The target is a DUF1659 domain-containing protein from Bacillaceae.

Target sequence: MAQSLIQQSQLRLVFEVGTDEAGKPMYRRKSFNNMKVTATPEQLLAVSQALASLQTYPLAQIERSDMHFITN

Starting nanobody, numbered sequentially along the chain: QVQLQESGGGLVQAGGSLRLSCAASGRTSDIFFVGWYRQAPGKERELVATIVIDLLDDYADSVRGRFTIARDNAKNTVYLQMNSLNPEDTAVYYCNAASLSPRTGKTSSYWGQGTQVTVSS

Predicted structure:
């Protein structure tokens, strides 16, 4: 029977850091690669908002990325 | 209301190792984040390693695979293990901690005074 085994969980914070010469928003992404796989959306929201409060750029998006290995 | 004391810095030859400690005292129960920063002369302070308590850790690309951050809950201490040191790691290393009040949602930030790390070639 095939199995899905989680290999990595990543938290990504996307900050709006200005606008380019064409007037389009510029973004900076900060990733945290060793996130616990058991992290809940509620924990991630709270931590991300607290981390955002330690700097001045607006937090535009909070992302979670999971990489799984498919095996037998 | 939180005091941070760094220790463990010093002079080491290239290829060597050091372990930095950040001991927290005072009202430490709301600390959610500890970061190690460094600042070389004439350069901006940069984040080197971070731990979000019970959730995640991460590293700057320049130190990934060489540095490890870890927490000892019993001693309210966060460590930075620095291996395979090179002269470019020479800097003053600062511990930073942030707390989050569960009642108000306000964050507070605290800094240690720094510890010098010098790596000779």
């Amino acid at each position: 029977m095939a199995q899905s085994l989680i290999q990595q969980s990543q938290l990504r914070l996307v900050f709006e850091v200005g606008t380019d010469e064409a007037g389009k928003p510029m973004y900076r992404r900060k990733s945290f690669n060793n996130m616990k796989v058991t992290a809940t959306p509620e924990q991630l929201l709270a931590v991300s908002q607290a981390l955002a409060s330690l700097q001045t750029y607006p937090l535009a998006q909070i992302e979670r990325s999971d990489m799984h290995f498919i095996t037998n | 209301q939180v005091q941070l004391q760094e220790s463990g810095g010093g002079l080491v030859q290239a290829g060597g190792s050091l372990r930095l400690s950040c001991a927290a005292s005072g009202r430490t129960s709301d600390i959610f984040f500890v970061g190690w920063y460094r600042q070389a002369p004439g350069k901006e302070r940069e984040l080197v390693a971070t731990i979000v308590i019970d959730l995640l850790d991460d590293y700057a690309d320049s130190v990934r695979g060489r540095f490890t951050i870890a927490r000892d809950n019993a001693k309210n201490t966060v460590y930075l293990q620095m291996n395979s040191l090179n002269p470019e790691d020479t800097a003053v290393y600062y511990c930073n901690a942030a707390s989050l009040s569960p009642r108000t949602g306000k964050t507070s930030s605290y800094w240690g005074q720094g510890t010098q790390v010098t790596v000779s070639s």

Nothing here comes from a binding measurement: every structure and every outcome is a prediction.

## Trial 1: D57E and D58I

What happens when two neighbouring CDR2 aspartates change, through D57E and D58I? Predicted affinity decreases, so the starting design remains the baseline. The binder's Asp57 hydrogen-bonds to target Asn34, while Asp58 forms a salt bridge with target Lys30 and rests against target Phe32. Isoleucine cannot make that salt bridge, which may matter, but the variant has no reliable pose to inspect.

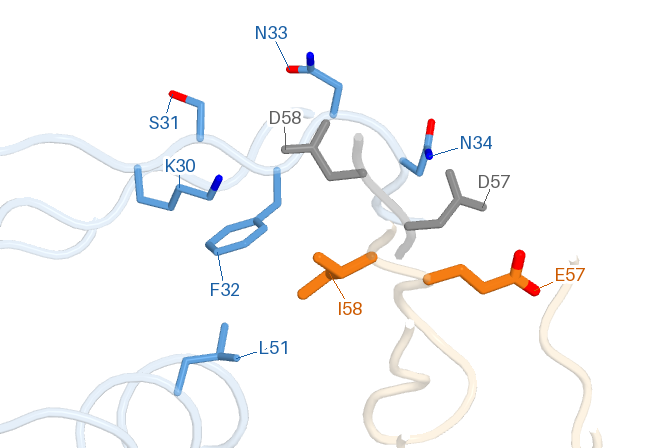
D57E and D58I near target Lys30, Phe32 and Asn34, with old side chains gray, new ones orange and target residues blue. The close-ups each come from a single predicted structure, whose polar contacts are dashed; a bond that most other predictions lack is treated as absent in the text.

## Trial 2: V52P and L56F

How do V52P and L56F, both in CDR2, fare? The pair is predicted to be damaging. In the baseline, Val52 touches target Val47, and Leu56 sits against target Leu11, Phe32 and Met35. Proline restricts the backbone and phenylalanine needs more room, so either might disturb this hydrophobic patch. The variant's placement is too uncertain to tell.

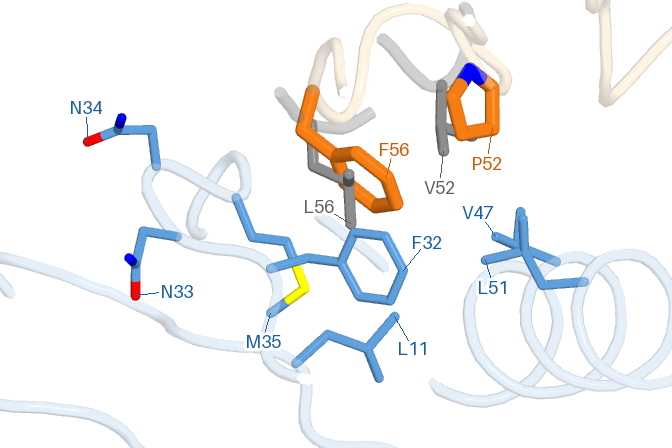
L56F and V52P beside target Leu11, Phe32, Met35 and Val47.

## Trial 3: F33V and L56E

Does combining F33V in CDR1 with L56E help or hurt? The modelled interaction gets weaker, and no dependable pose emerges. Valine has less reach than the binder's Phe33, which contacts target Leu51. Glutamate brings a charge to the nonpolar site of Leu56, where giving up its surrounding water would probably be costly.

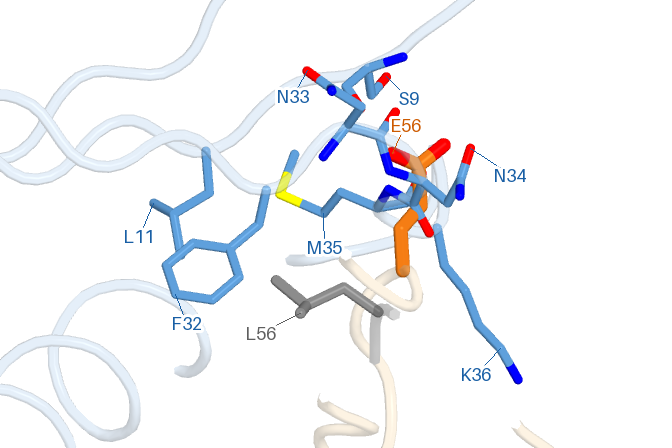
L56E, laid onto the earlier design's pose, near target Leu11, Phe32 and Met35.

## Trial 4: D54E and L55P

What of D54E and L55P, side by side in CDR2? This variant is predicted to bind worse. The binder's Asp54 only grazes target Lys36, but Leu55 makes a backbone-to-backbone hydrogen bond with that lysine and lies against target Ala39, Leu44 and Val47. Proline has no amide hydrogen and could upset this pairing, although the new contacts cannot be established.

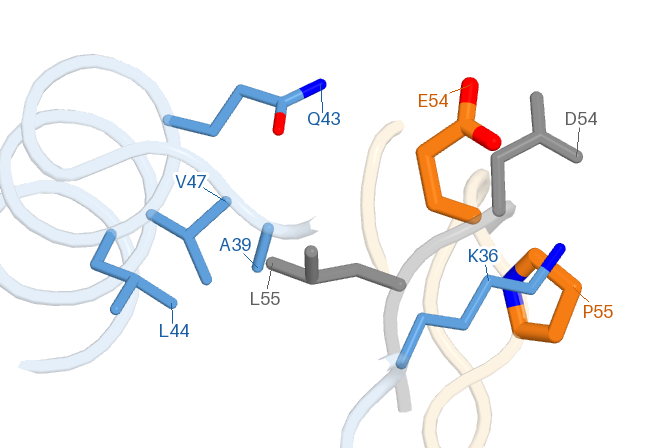
L55P and D54E, laid onto the earlier design's pose, near target Lys36, Ala39, Leu44 and Val47.

## Trial 5: V52Y and L56E

Suppose V52Y accompanies L56E? The combination is predicted to be deleterious, with no settled binding arrangement. Tyrosine puts a large ring where the binder's Val52 meets target Val47, and glutamate again replaces a leucine among hydrophobic neighbours. Both variants carrying Glu56 fall behind, which suggests that charge is unwelcome there, though each has a second edit.

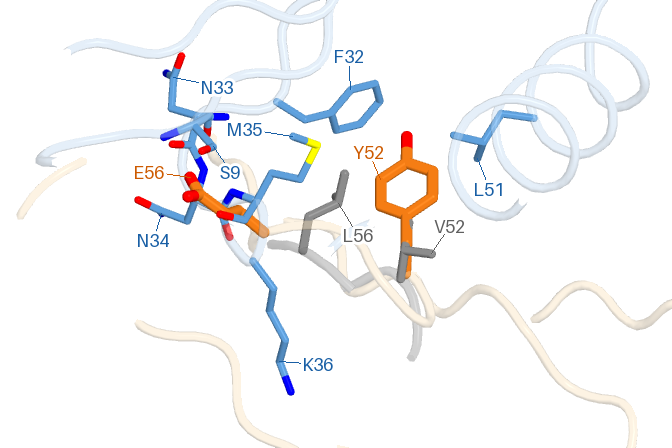
L56E and V52Y, laid onto the earlier design's pose, near target Phe32, Met35 and Leu51.

## Trial 6: F32Y and D57L

Where do F32Y in CDR1 and D57L lead? Predicted affinity decreases. The binder's Phe32 lies on Ala50 and Leu51 of a target helix, a surface with little to offer tyrosine's hydroxyl. Leucine at binder position 57, meanwhile, has no polar side-chain group for target Asn34. Either could be responsible, and the pose is too doubtful to decide.

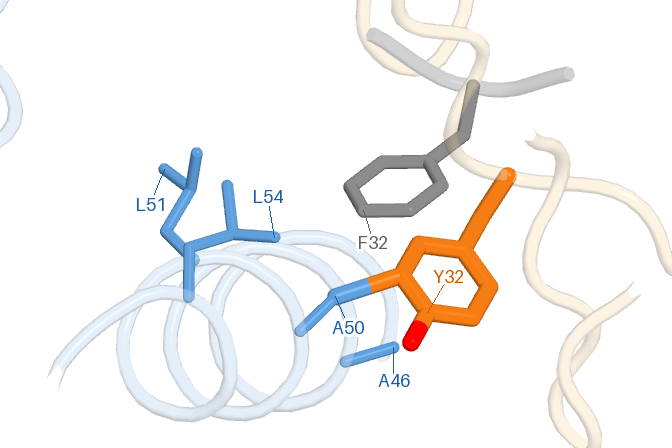
F32Y beside target Ala50, Leu51 and Leu54.

## Trial 7: L56I and D57Y

And if the edits are L56I and D57Y? They are predicted to be neutral, and the baseline stays. The binder's Ile56 keeps target Phe32 and Met35 but loses Leu11. Tyr57 bonds to target Asn34 through its backbone, including a backbone-to-backbone hydrogen bond, so aspartate appears dispensable here.

Elsewhere, binder Phe32 gains target Leu54, binder Thr50 leaves target Phe32, and binder Leu55 leaves target Leu44 and Val47. The gains and losses may simply cancel.

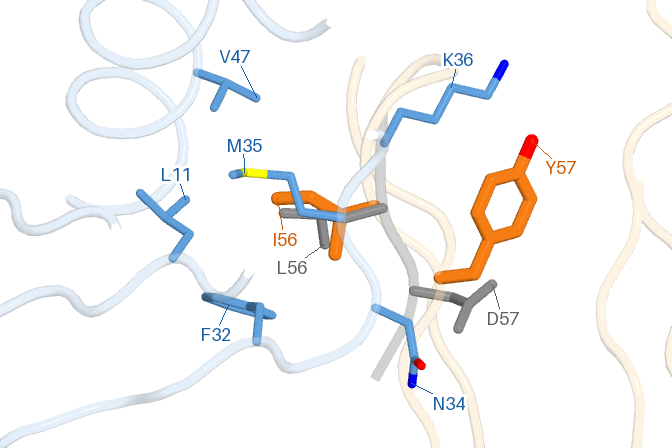
L56I and D57Y near target Leu11, Phe32, Asn34 and Met35.

## Trial 8: F32L and D58P

What follows from F32L together with D58P? The modelled interaction gets weaker, and the nanobody cannot be placed with confidence. Leucine stays hydrophobic but offers target Ala50 and Leu51 less surface than a ring does. Proline removes the binder's charge opposite target Lys30 and constrains CDR2. Both are plausible costs.

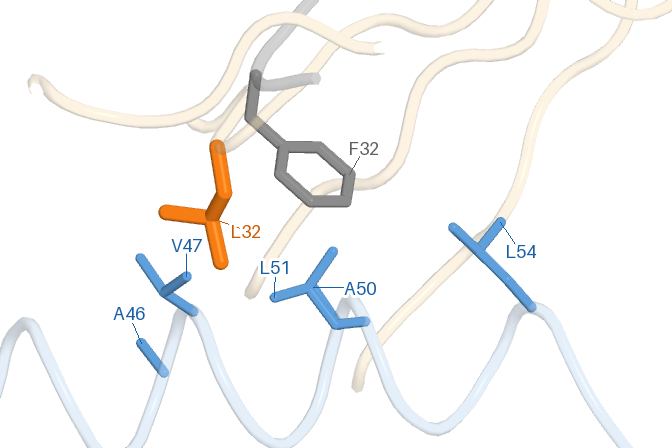
F32L beside target Ala50, Leu51 and Leu54.

## Trial 9: F32V and D58I

How do the same positions respond to F32V and D58I? These edits are predicted to be damaging. Valine is shorter still than the phenylalanine covering target Ala50 and Leu51, and isoleucine cannot pair with target Lys30. With no trustworthy pose, the loss cannot be apportioned between them.

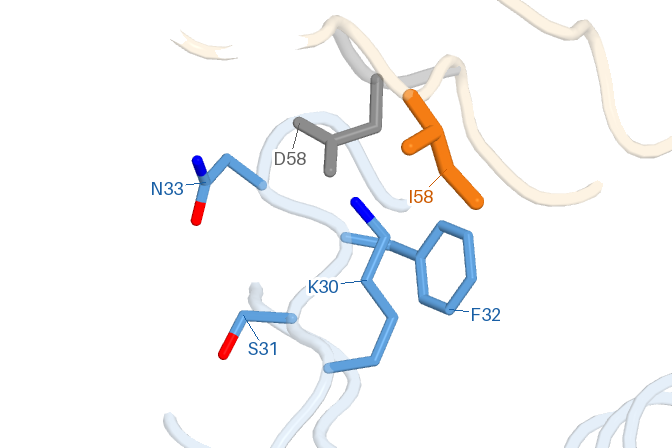
D58I, laid onto the earlier design's pose, near target Lys30, Phe32 and Asn33.

## Trial 10: D57T and L100R

What do D57T and the CDR3 edit L100R do together? Predicted affinity increases greatly, and this variant becomes the baseline. The binder's Thr57 retains a hydrogen bond to target Asn34 and adds one between their backbones. Threonine is small, polar and suited to an extended chain, which may favor this pairing. Arg100 rests on target Ala50 as leucine did, with no salt bridge to explain the gain.

The hydrophobic contacts also shift. Binder Phe32 and Phe33 reach target Leu54, and binder Val52 gains target Leu51 as Phe33 leaves it. Binder Thr50 loses target Phe32, and binder Leu55 loses target Leu44. Neither edit can take the credit alone.

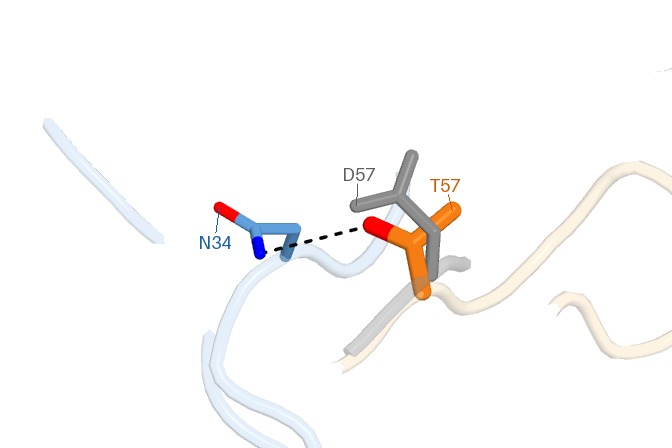
D57T beside target Asn34.

## Trial 11: V52L and T107G

How does this baseline take V52L with T107G in CDR3? The variant is predicted to bind far worse, and its pose is unresolved. The binder's Val52 contacts target Val47 and Leu51, while Thr107 now only brushes target Ser53. Leucine adds bulk and glycine may loosen CDR3, but these contacts do not explain so large a drop.

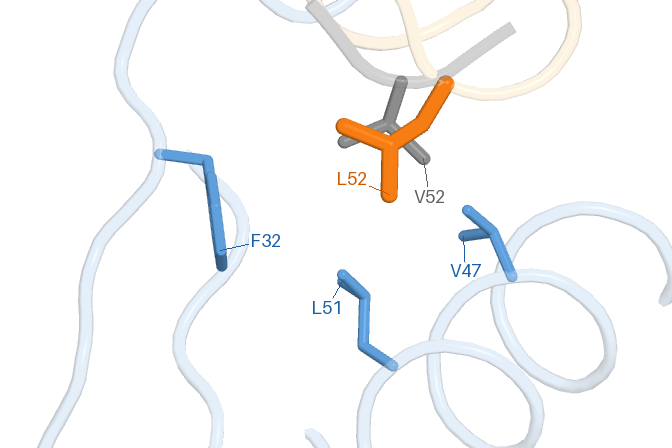
V52L near target Phe32, Val47 and Leu51.

## Trial 12: V52L and L56G

What if V52L is paired with L56G instead? This pair is predicted to be advantageous and is carried forward. The binder's Leu56 had covered target Leu11, Phe32, Met35 and Val47, whereas glycine merely skims the target's Asn34 to Lys36. Leu52 keeps target Val47 and Leu51 and takes over Phe32 and Met35.

One side chain thus seems to fill space the other vacates. Crowding between two leucines could explain the previous trial, although T107G remains a suspect. Binder Asp58 also gains a hydrogen bond to the backbone of target Asn33, and binder Ala98 meets target Leu54. Binder Phe33 moves from target Leu54 back to Leu51, and binder Leu55 stops packing against target Lys36 while keeping their backbone bond.

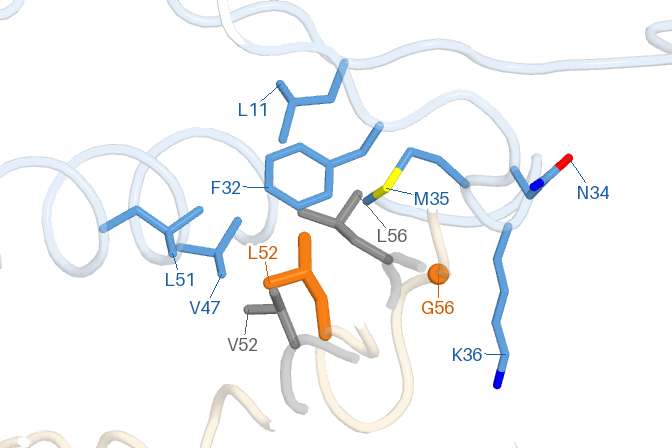
V52L and L56G among target Phe32, Met35, Val47 and Leu51.

## Trial 13: F32W and D58G

What is the effect of F32W with D58G? Predicted affinity decreases sharply, leaving no credible pose. The binder's Phe32 now spans target Ala50, Leu51 and Leu54, where tryptophan may be too bulky. Asp58 has a salt bridge to target Lys30, contact with target Phe32 and hydrogen bonds to target Asn33, and glycine has no side chain to supply any of them.

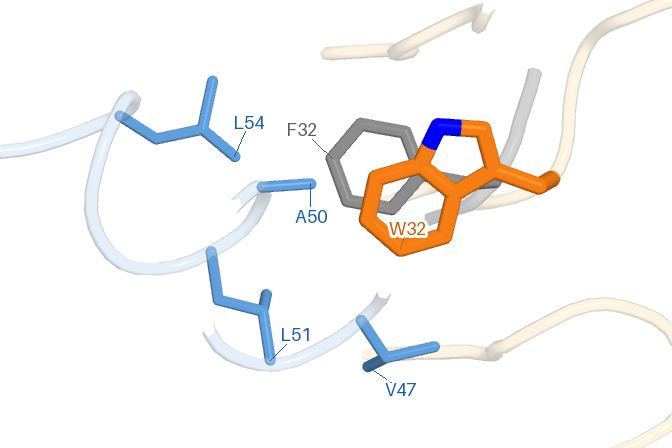
F32W against target Ala50, Leu51 and Leu54.

## Trial 14: L55S and D58H

How do L55S and D58H compare with the baseline? The modelled interaction gets much weaker. Serine could keep the binder's backbone bond to target Lys36, but would hardly cover target Gln43 and Val47 as Leu55 does. Histidine lacks aspartate's negative charge for target Lys30. These remain inferences, since the variant's position is uncertain.

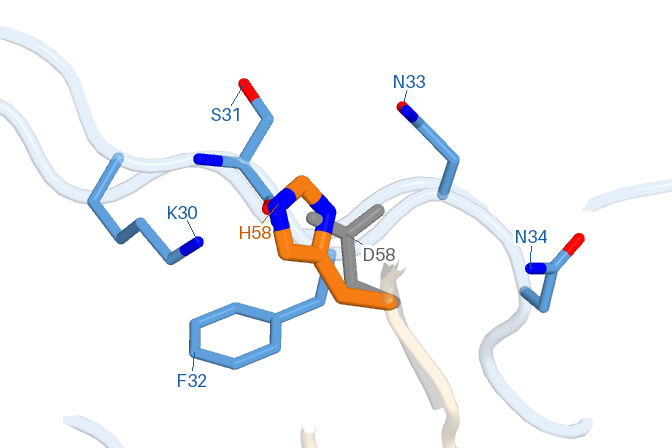
D58H, laid onto the earlier design's pose, near target Lys30, Phe32 and Asn33.

## Trial 15: D58N and T107Y

What about D58N alongside T107Y? Together they are predicted to be strongly deleterious, and no reliable complex results. Asparagine keeps roughly the shape of the binder's Asp58 but removes its charge. Thr107, in this baseline, hydrogen-bonds to target Ser53 and touches target Ala50 and Leu54, a snug arrangement that tyrosine might crowd. The drop therefore cannot be pinned on charge alone.

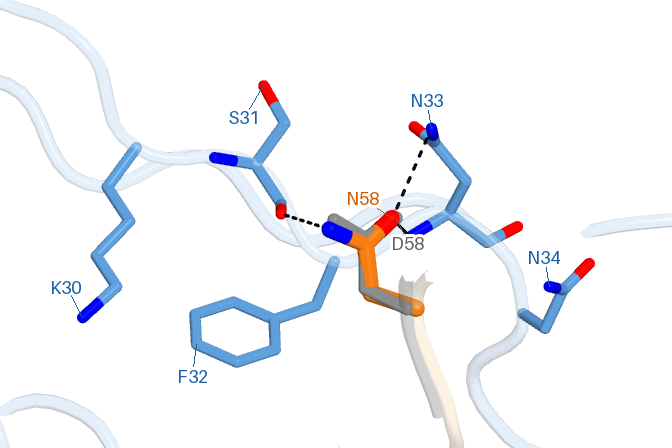
D58N near target Lys30, Phe32 and Asn33.

## Trial 16: F33Y and Y59N

What comes of F33Y in CDR1 and Y59N in CDR2? The pair is predicted to be beneficial and becomes the baseline. The binder's Tyr33 preserves the ring contact with target Leu51. Tyr59 had only glanced off target Asn34, and Asn59 makes no consistent contact. Nearby, binder Thr57 picks up a hydrogen bond to target Asn34, perhaps through a small loop adjustment, but the edited residues' own contacts do not explain the improvement.

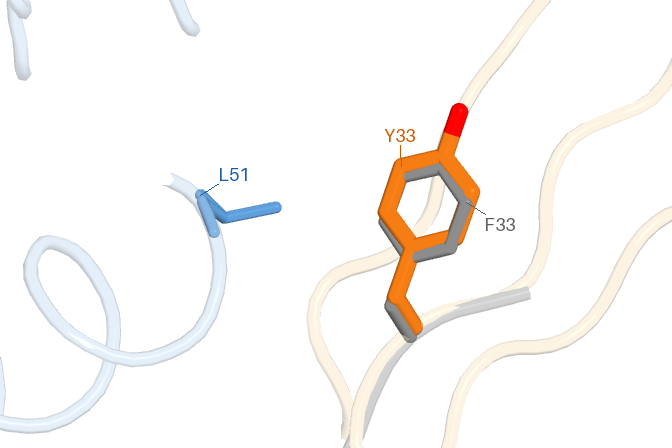
F33Y beside target Leu51.

## What the target wants

The best design carries F33Y, V52L, L56G, D57T, Y59N and L100R. It has a confidently modelled interface and is predicted to bind far better than the start.

Final sequence: QVQLQESGGGLVQAGGSLRLSCAASGRTSDIFYVGWYRQAPGKERELVATILIDLGTDNADSVRGRFTIARDNAKNTVYLQMNSLNPEDTAVYYCNAASRSPRTGKTSSYWGQGTQVTVSS

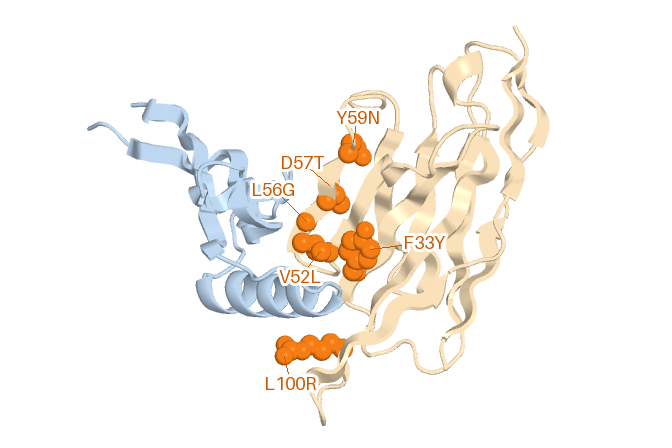
The final complex, with the target pale blue, the binder pale orange and side chains that differ from the start as orange spheres.

The predictions favor hydrophobic cover for the target helix bearing Val47, Ala50, Leu51 and Leu54. On the binder, that means phenylalanine at 32, an aromatic ring at 33 and leucine at 55. Leu52, paired with glycine at 56, links this helix to target Phe32 and Met35. In CDR3, Ala98 and Arg100 rest on the helix, and Thr107 adds a hydrogen bond to target Ser53.

They also favor a CDR2 that hydrogen-bonds along the target's Asn33 to Lys36 loop. Binder Asp54 and Leu55 engage Lys36, a small polar Thr57 pairs with Asn34, and Asp58 bonds to Asn33. Every variant replacing Asp58 is predicted to bind worse, although its salt bridge to target Lys30 is not among the final contacts.

Because all edits come in pairs, the cautions are tentative. The predictions favor leaving binder Phe32, Leu55, Asp58 and Thr107 alone, and avoiding proline in CDR2, glutamate at 56, and extra bulk at 52 or 56 unless the other position makes room.